# Shaping a nanobody against a bacterial FeoA protein

The target, a bacterial FeoA family protein: MTTLRDMKSGDHGRVQGFDAGAPSYRRKLLSMGLTPGAEFQVIRVAPLGDPVEVRVRGCSISLRKDEAAALLVEGLS

The starting binder, a nanobody (VHH): EVQLVESGGGLVQPGGSLRLSCAASGFTITDYYMSWVRQAPGKGLEWIGEIERDGDTGYNPSLKSLVTISRDNSKNTLYLQMNSLRAEDTATYYCTAEFKDERRPRYVLYYWGQGTTVTVSS

A model of the two together, with the target as the first chain:
Amino acid sequence: MTTLRDMKSGDHGRVQGFDAGAPSYRRKLLSMGLTPGAEFQVIRVAPLGDPVEVRVRGCSISLRKDEAAALLVEGLS
Amino acid sequence: EVQLVESGGGLVQPGGSLRLSCAASGFTITDYYMSWVRQAPGKGLEWIGEIERDGDTGYNPSLKSLVTISRDNSKNTLYLQMNSLRAEDTATYYCTAEFKDERRPRYVLYYWGQGTTVTVSS
């Protein structure tokens, strides 16, 4: 199972969905532009894996590791 | 076969209102998360909001005062009411349905309609 938390700086990905085990983050992630089918790039992952900075829709956003774990992704290489 | 068909788009003047419809077939809309997204020309996808299986709605905070999502279960149809339309609301509007991926049950498959285009003339 691949989530945003599994990705590294410089990786490109596409949102596939949201982890059913963590439904409380769904609307926040959607409102930040992380809609299914949206493409993003991981800009920075802090040394402890938290926060994760991504670029989506021309904007940088920061996610905590719990939020990143709730975002199901497909890697794009 | 799952189908989603959006309708109700067209040309509307600034300040106007419009209701879009999404007729679903091949499944019952109350069994799934249903949502609206839009894409303005040259822009990325923007989530508008969703209606959950139990009827609870959630909206993009930037749009919540302008939109209302509803459904008519007897017609298996999802609606998007939009008010106080502006030129920046010009976009193609899509309805989506979220299905479980049978091979990876924590993952989802999103089905999309063809979209209906709304043009807000300035």
């Amino acid at each position: 199972m691949t989530t945003l938390r599994d990705m590294k700086s410089g990786d490109h990905g596409r949102v596939q969905g949201f982890d059913a085990g963590a439904p409380s983050y769904r609307r926040k992630l959607l409102s930040m532009g992380l809609t299914p089918g949206a493409e993003f790039q991981v800009i920075r992952v802090a040394p402890l894996g938290d926060p994760v900075e991504v670029r989506v829709r021309g904007c940088s956003i920061s996610l905590r590791k719990d939020e990143a774990a709730a975002l199901l992704v497909e890697g794009l290489s | 076969e799952v189908q989603l068909v959006e309708s109700g788009g067209g040309l509307v003047q600034p300040g106007g209102s419009l209701r879009l419809s999404c007729a679903a077939s091949g499944f019952t809309i109350t069994d799934y998360y249903m949502s609206w997204v839009r894409q303005a020309p040259g822009k990325g996808l923007e989530w508008i909001g969703e209606i959950e299986r139990d009827g609870d709605t959630g909206y993009n905070p930037s749009l919540k005062s302008l939109v209302t999502i509803s459904r008519d279960n007897s017609k298996n149809t999802l609606y998007l009411q939009m008010n106080s339309l502006r030129a920046e609301d010009t976009a193609t509007y899509y309805c989506t349905a979220e299905f479980k991926d049978e091979r990876r049950p924590r993952y989802v498959l999103y089905y999309w309609g063809q979209g209906t285009t709304v043009t807000v003339s300035s």

The site on the target comprised the helical residues R26, R27, L30, S31 and A69, the strand residues Q16, G17, F18, G37, A38 and L72, and the loop residues M1, T3, D19, A20, G21, G33, T35, P36 and R57. Residues are numbered sequentially along each chain, not by an antibody convention.

Every structure and binding outcome here came from prediction, and none was measured. In each trial, a script made one change to the best design so far, called the incumbent. The starting nanobody could not be placed on the target with confidence.

## CDR2 and CDR3 across the site

Trial 1 evaluated G58Y in CDR2, and this binder was predicted to bind more strongly than the starting design. The complex now took on a defined arrangement, with Y58 lying against target R27. An aromatic ring offers a broad surface to the long, flat-ended side chain of arginine, whereas glycine has no side chain to offer. The variant became the incumbent.

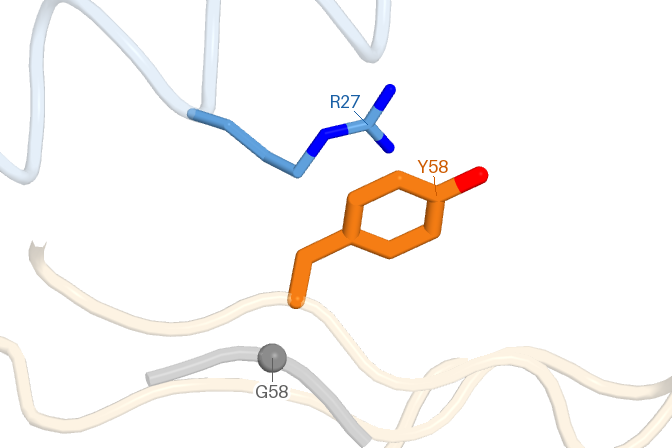
G58Y beside target R27, with the old residue in gray, the new side chain in orange and the target in blue. Only one of the repeated predictions is pictured each time, with dashes for its possible hydrogen bonds; some don't hold up in repeat predictions, and the text doesn't count them.

After Y58E in trial 2, the binder was expected to bind far more loosely. The packing against target R27 was gone, and no reliable placement remained. Although glutamate can pair with arginine, an opposite charge apparently could not replace the ring here, so Y58 was kept.

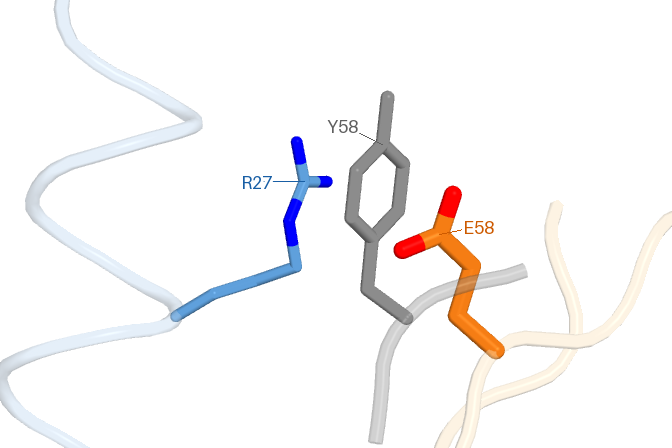
Y58E shown with target R27.

Trial 3 brought R104P in CDR3, modelled as much looser than the incumbent. R104 had only grazed target M1, Q16 and L72, yet the variant had no convincing docked position. Such faint contacts do not explain so large a loss. Proline restricts the backbone and may have disturbed the shape of the loop.

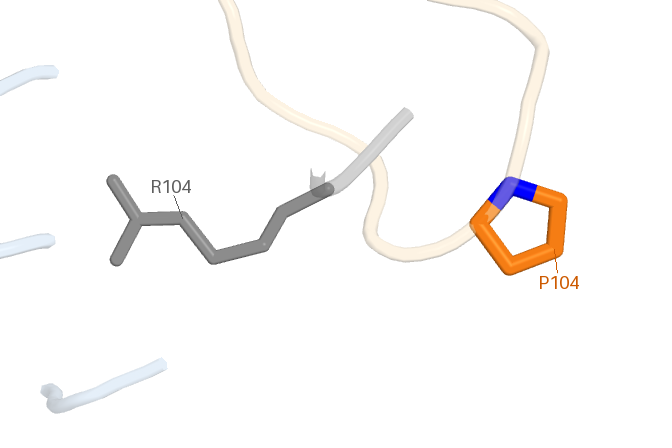
R104P, with the old binder laid onto the new pose and no target residue near enough to be drawn.

When Y58A was made in trial 4, predicted affinity fell steeply. Alanine cut the side chain back to a methyl group, removing the ring that had rested on target R27, and the binding geometry became uncertain. The gain in trial 1 therefore seemed to come from tyrosine itself, and not simply from replacing a flexible glycine.

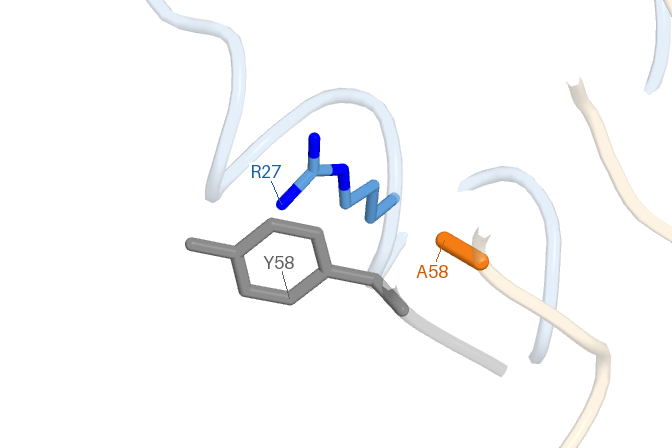
Y58A shown with target R27.

For E98R in trial 5, the computed effect on binding was a large decrease. E98, near the start of CDR3, had packed against target R26 and formed a salt bridge with it. Reversing the charge probably turned that attraction into repulsion, and the model no longer settled on a complex.

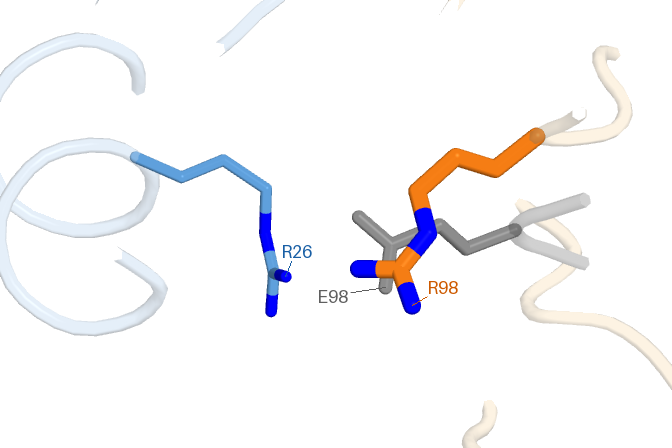
E98R shown with target R26.

Trial 6 set the Y110G variant against the incumbent, and the variant was predicted to bind more weakly. Y110, toward the other end of CDR3, had lain against target F18 and P36. Glycine left nothing to cover these nonpolar residues, which may be why the binder could no longer be placed reliably.

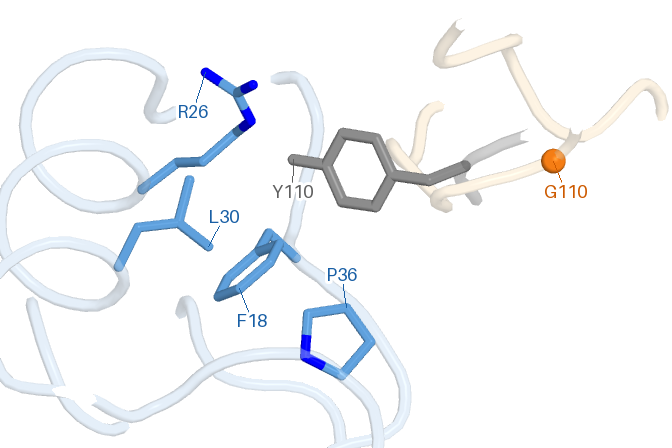
Y110G among target F18, R26, L30 and P36.

Trial 7 evaluated R104H, which gave weaker modelled binding than the incumbent. The arginine's glancing contacts with target M1, Q16 and L72 again gave way to an uncertain placement. Histidine cost less than proline had, but its loss suggested that backbone restriction was not the whole explanation. The length or charge of arginine may have mattered in a way the contacts did not reveal.

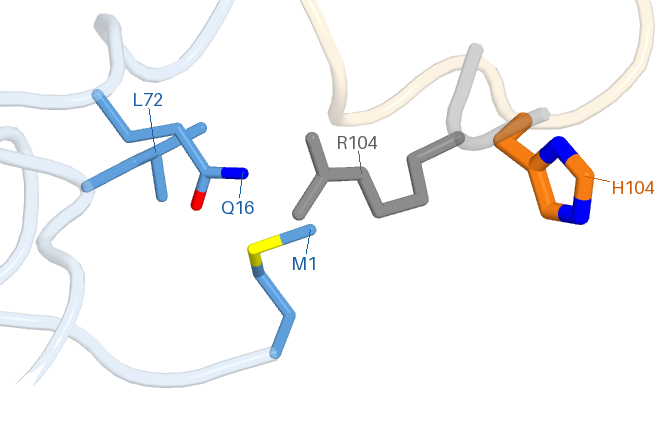
R104H shown with target M1, Q16 and L72.

## The middle of CDR3 and the CDR2 face

After Y107H in trial 8, the binder was expected to hold the target much more loosely. Y107 in CDR3 had packed against target F18 and L72, while the histidine variant lacked a well-defined complex. Histidine kept a ring, but a smaller and more polar one, which presumably suited this hydrophobic patch poorly.

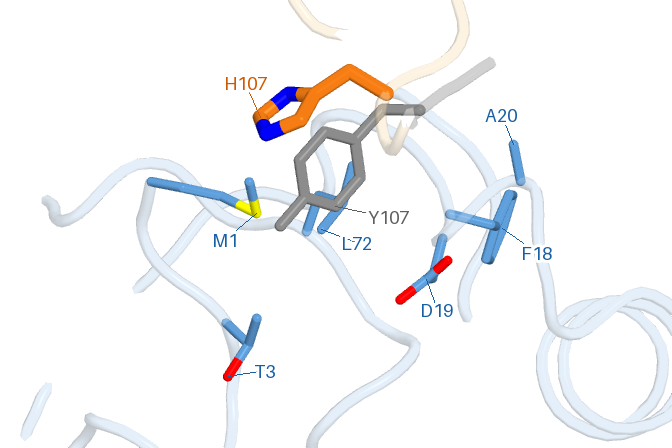
Y107H among target M1, T3, F18, D19, A20 and L72.

Trial 9 brought Y107Q, predicted to be looser than the incumbent. The packing on target F18 and L72 was lost along with any dependable placement. Glutamine has reasonable reach, but its flexible chain and polar amide were probably a poor substitute for a flat aromatic surface.

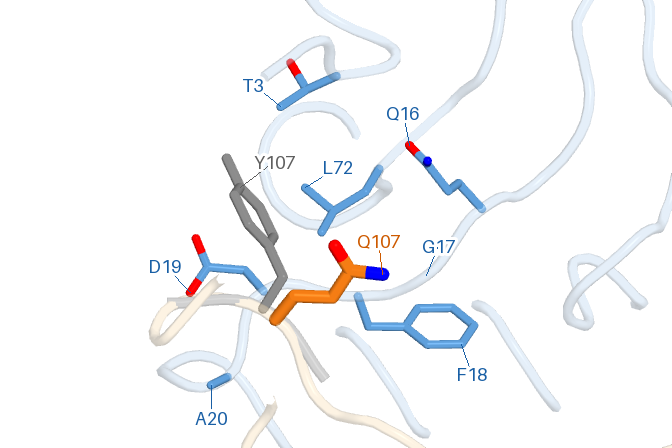
Y107Q among target T3, Q16, G17, F18, D19, A20 and L72.

When Y107G was made in trial 10, computed affinity dropped. No side chain remained to meet target F18 and L72, and the docking was again uncertain. All three replacements pointed to a preference for tyrosine, although the contacts did not explain why histidine fared worse than having no side chain at all.

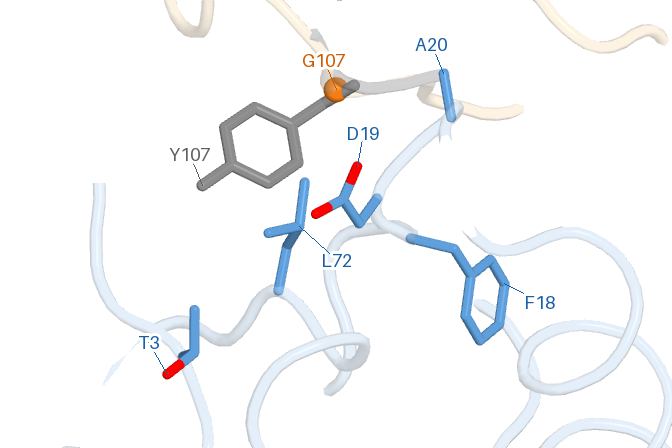
Y107G among target T3, F18, D19, A20 and L72.

For R106F in trial 11, the predicted effect on binding was a decrease. R106 in CDR3 had formed a salt bridge with target D19 and a hydrogen bond between its backbone and that of target A20. Phenylalanine cannot form the salt bridge, a likely reason why the variant found no secure position.

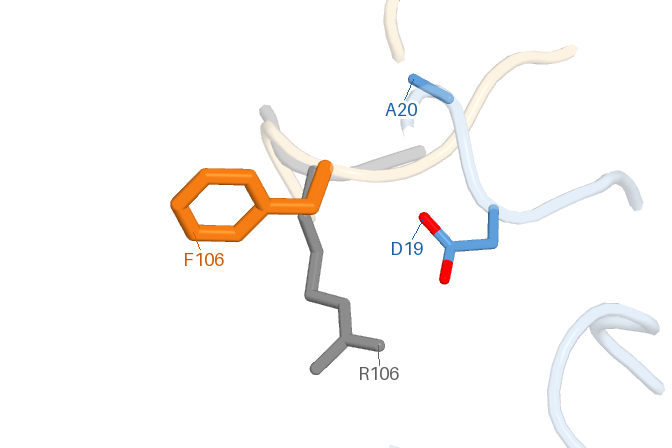
R106F shown with target D19 and A20.

Trial 12 compared the Y58D variant with the incumbent, and the variant bound far more weakly in the prediction. With the ring removed from target R27, the complex was poorly defined. Both acidic residues had now fallen short at this CDR2 position, as had alanine and glycine, which suggested that it called for a broad packing surface.

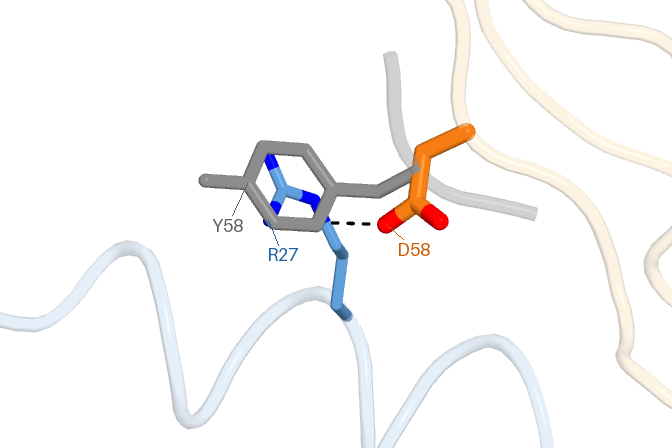
Y58D shown with target R27.

Trial 13 evaluated R106N, and this binder was computed to bind more weakly than the incumbent. Asparagine could in principle keep the backbone hydrogen bond to target A20, but it is short and uncharged and cannot form a salt bridge with target D19. No clear placement emerged. Since both a polar and an aromatic replacement had lost ground, the charge and reach of arginine appeared to matter.

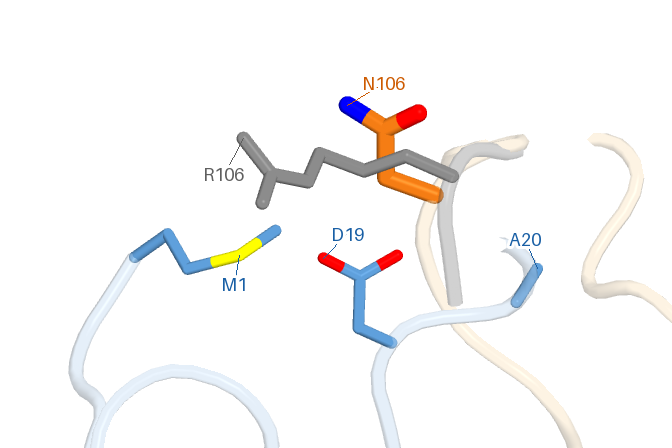
R106N shown with target M1, D19 and A20.

After E50Y in trial 14, the binder was expected to bind far more loosely. E50 in CDR2 had formed salt bridges with target R26 and R27 and had also packed against the latter. The variant could not be docked convincingly, probably because tyrosine removed a negative charge from beside both arginines and added bulk. The incumbent still carried G58Y alone.

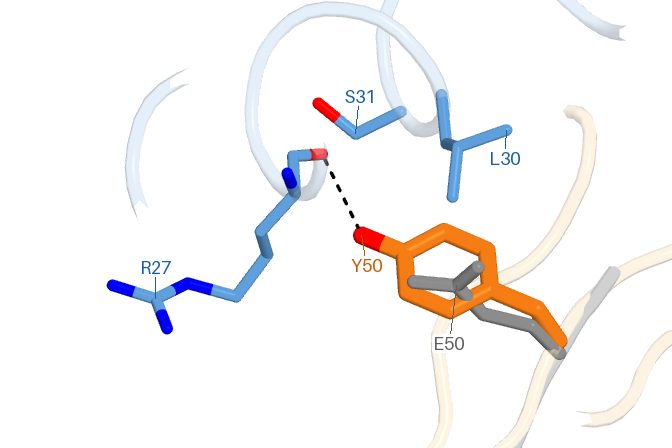
E50Y with target R27, L30 and S31, the old binder laid onto the new pose.

## The flanks of CDR3 and the neighboring loops

Trial 15 brought K100I in CDR3, predicted to be far tighter than the incumbent. K100 had made no lasting contact with the target, and I100 only brushed target A20 and R26, but the binder as a whole shifted. Its framework residues L45 and E46 came to rest on target G37 and R57, respectively, and the backbone hydrogen bond to target A20 passed from binder R106 to P105. Binder W47 and E50 stopped packing against target R27.

The isoleucine's own contacts seemed too light to explain the gain. Removing a positive charge near target R26, or stiffening the loop with a branched residue, may have allowed a better overall fit. G58Y/K100I became the incumbent.

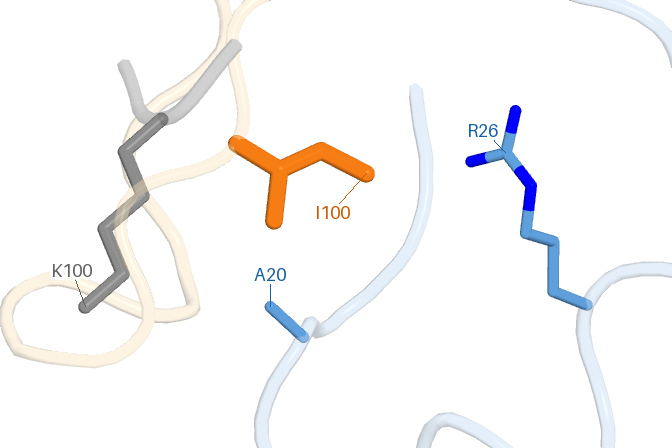
K100I shown with target A20 and R26.

When Y110D was made in trial 16, modelled affinity fell sharply. Y110 had rested on target P36, whereas D110 held no consistent contact, and the binder moved again. Binder W47 gained packing on target R27, binder R106 met target M1, and binder Y107 formed a backbone hydrogen bond with target F18. In exchange, binder Y33, L45 and E46 lost their packing on target R26, G37 and R57, respectively. A short, charged side chain was probably ill suited to the nonpolar surface of the proline.

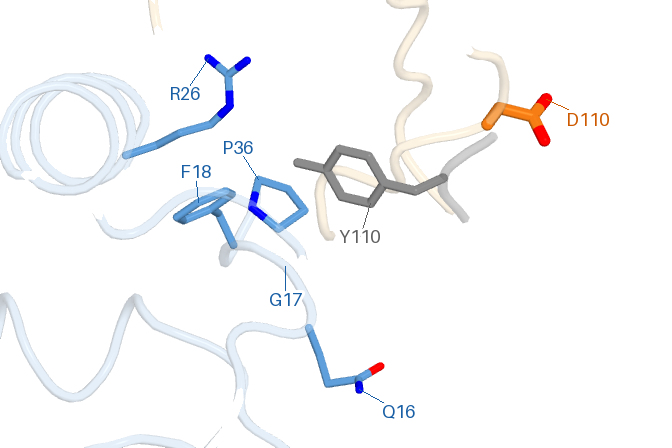
Y110D among target Q16, G17, F18, R26 and P36.

For E52D in trial 17, predicted binding was essentially unchanged. E52 in CDR2 had formed a salt bridge with target R27, which the shorter aspartate scarcely reached. Elsewhere, binder I100 gained packing on target R26 and binder V108 on target G17, while binder W47 parted from target S31. These gains and losses may have offset one another. The incumbent kept E52.

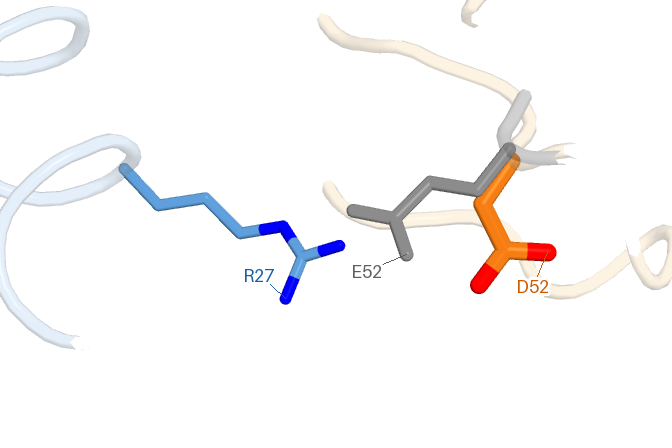
E52D shown with target R27.

Trial 18 set the Y110L variant against the incumbent, and the variant was predicted to bind more tightly. Leucine packed against target P36 just as tyrosine had, so the contacts alone did not explain the improvement. Taken with the losses for glycine and aspartate, the result suggested that this position needed a substantial hydrophobic side chain, and that compact leucine fitted better than the ring. The change was carried forward into the incumbent.

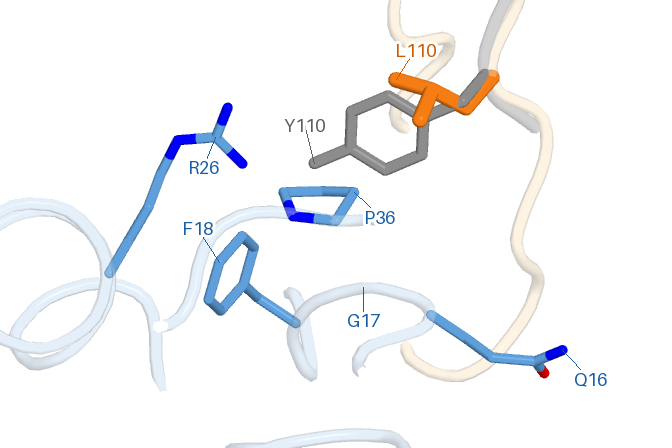
Y110L among target Q16, G17, F18, R26 and P36.

Trial 19 evaluated Y33Q in CDR1, and this binder was computed to bind far more weakly than the incumbent. Y33 had lain against target R26, and with glutamine in its place the complex was no longer well defined. As at binder position 58, an aromatic face seemed to suit a target arginine better than a flexible polar chain did. Y33 was retained.

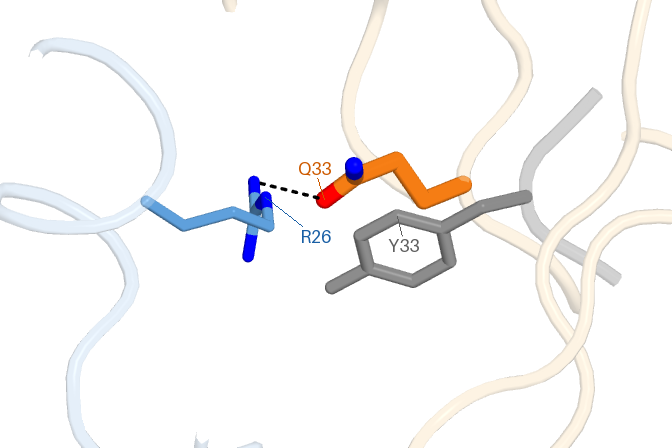
Y33Q shown with target R26.

## The whole interface

The best design was G58Y/K100I/Y110L. It was predicted to bind far better than the starting nanobody, and its interface was modelled with confidence.

Its sequence: EVQLVESGGGLVQPGGSLRLSCAASGFTITDYYMSWVRQAPGKGLEWIGEIERDGDTYYNPSLKSLVTISRDNSKNTLYLQMNSLRAEDTATYYCTAEFIDERRPRYVLLYWGQGTTVTVSS

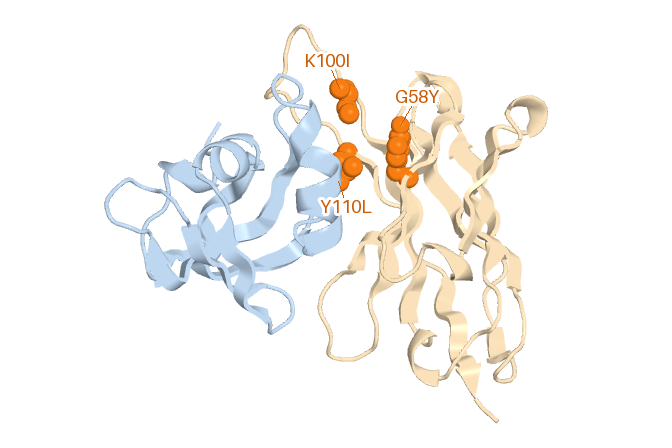
The whole final complex, with the target in pale blue, the binder in pale orange and the side chains that differ from the start as orange spheres.

The predictions favored a binder that surrounded target R26 and R27 with both acids and aromatic rings. In the final complex, binder E50 and E98 formed salt bridges with target R26 while binder Y33 packed against it. Binder E52 and Y58 played the same two roles for target R27, although position 52 also tolerated aspartate. The roles did not appear interchangeable, since neither an acid at 58 nor tyrosine at 50 was accepted.

Along CDR3, the predictions favored isoleucine over lysine at 100, arginine at 106 to pair with target D19, and leucine at 110 to cover target P36. Binder P105 hydrogen bonded to the backbone of target A20, and binder V108 lay against target M1 and Q16. Binder R104 and Y107 outperformed every replacement tried, though they were tested before K100I shifted the binder and were not among the main final contacts. Framework residues G44 to W47 extended the interface over target L30, T35, G37 and R57, but were never varied.

The changes to avoid, according to these predictions, were those that put a positive charge near target R26, removed the acid at binder position 50 or 98, took the tyrosine from 33, 58 or 107, replaced the arginine at 104 or 106, or left position 110 bare or acidic opposite target P36.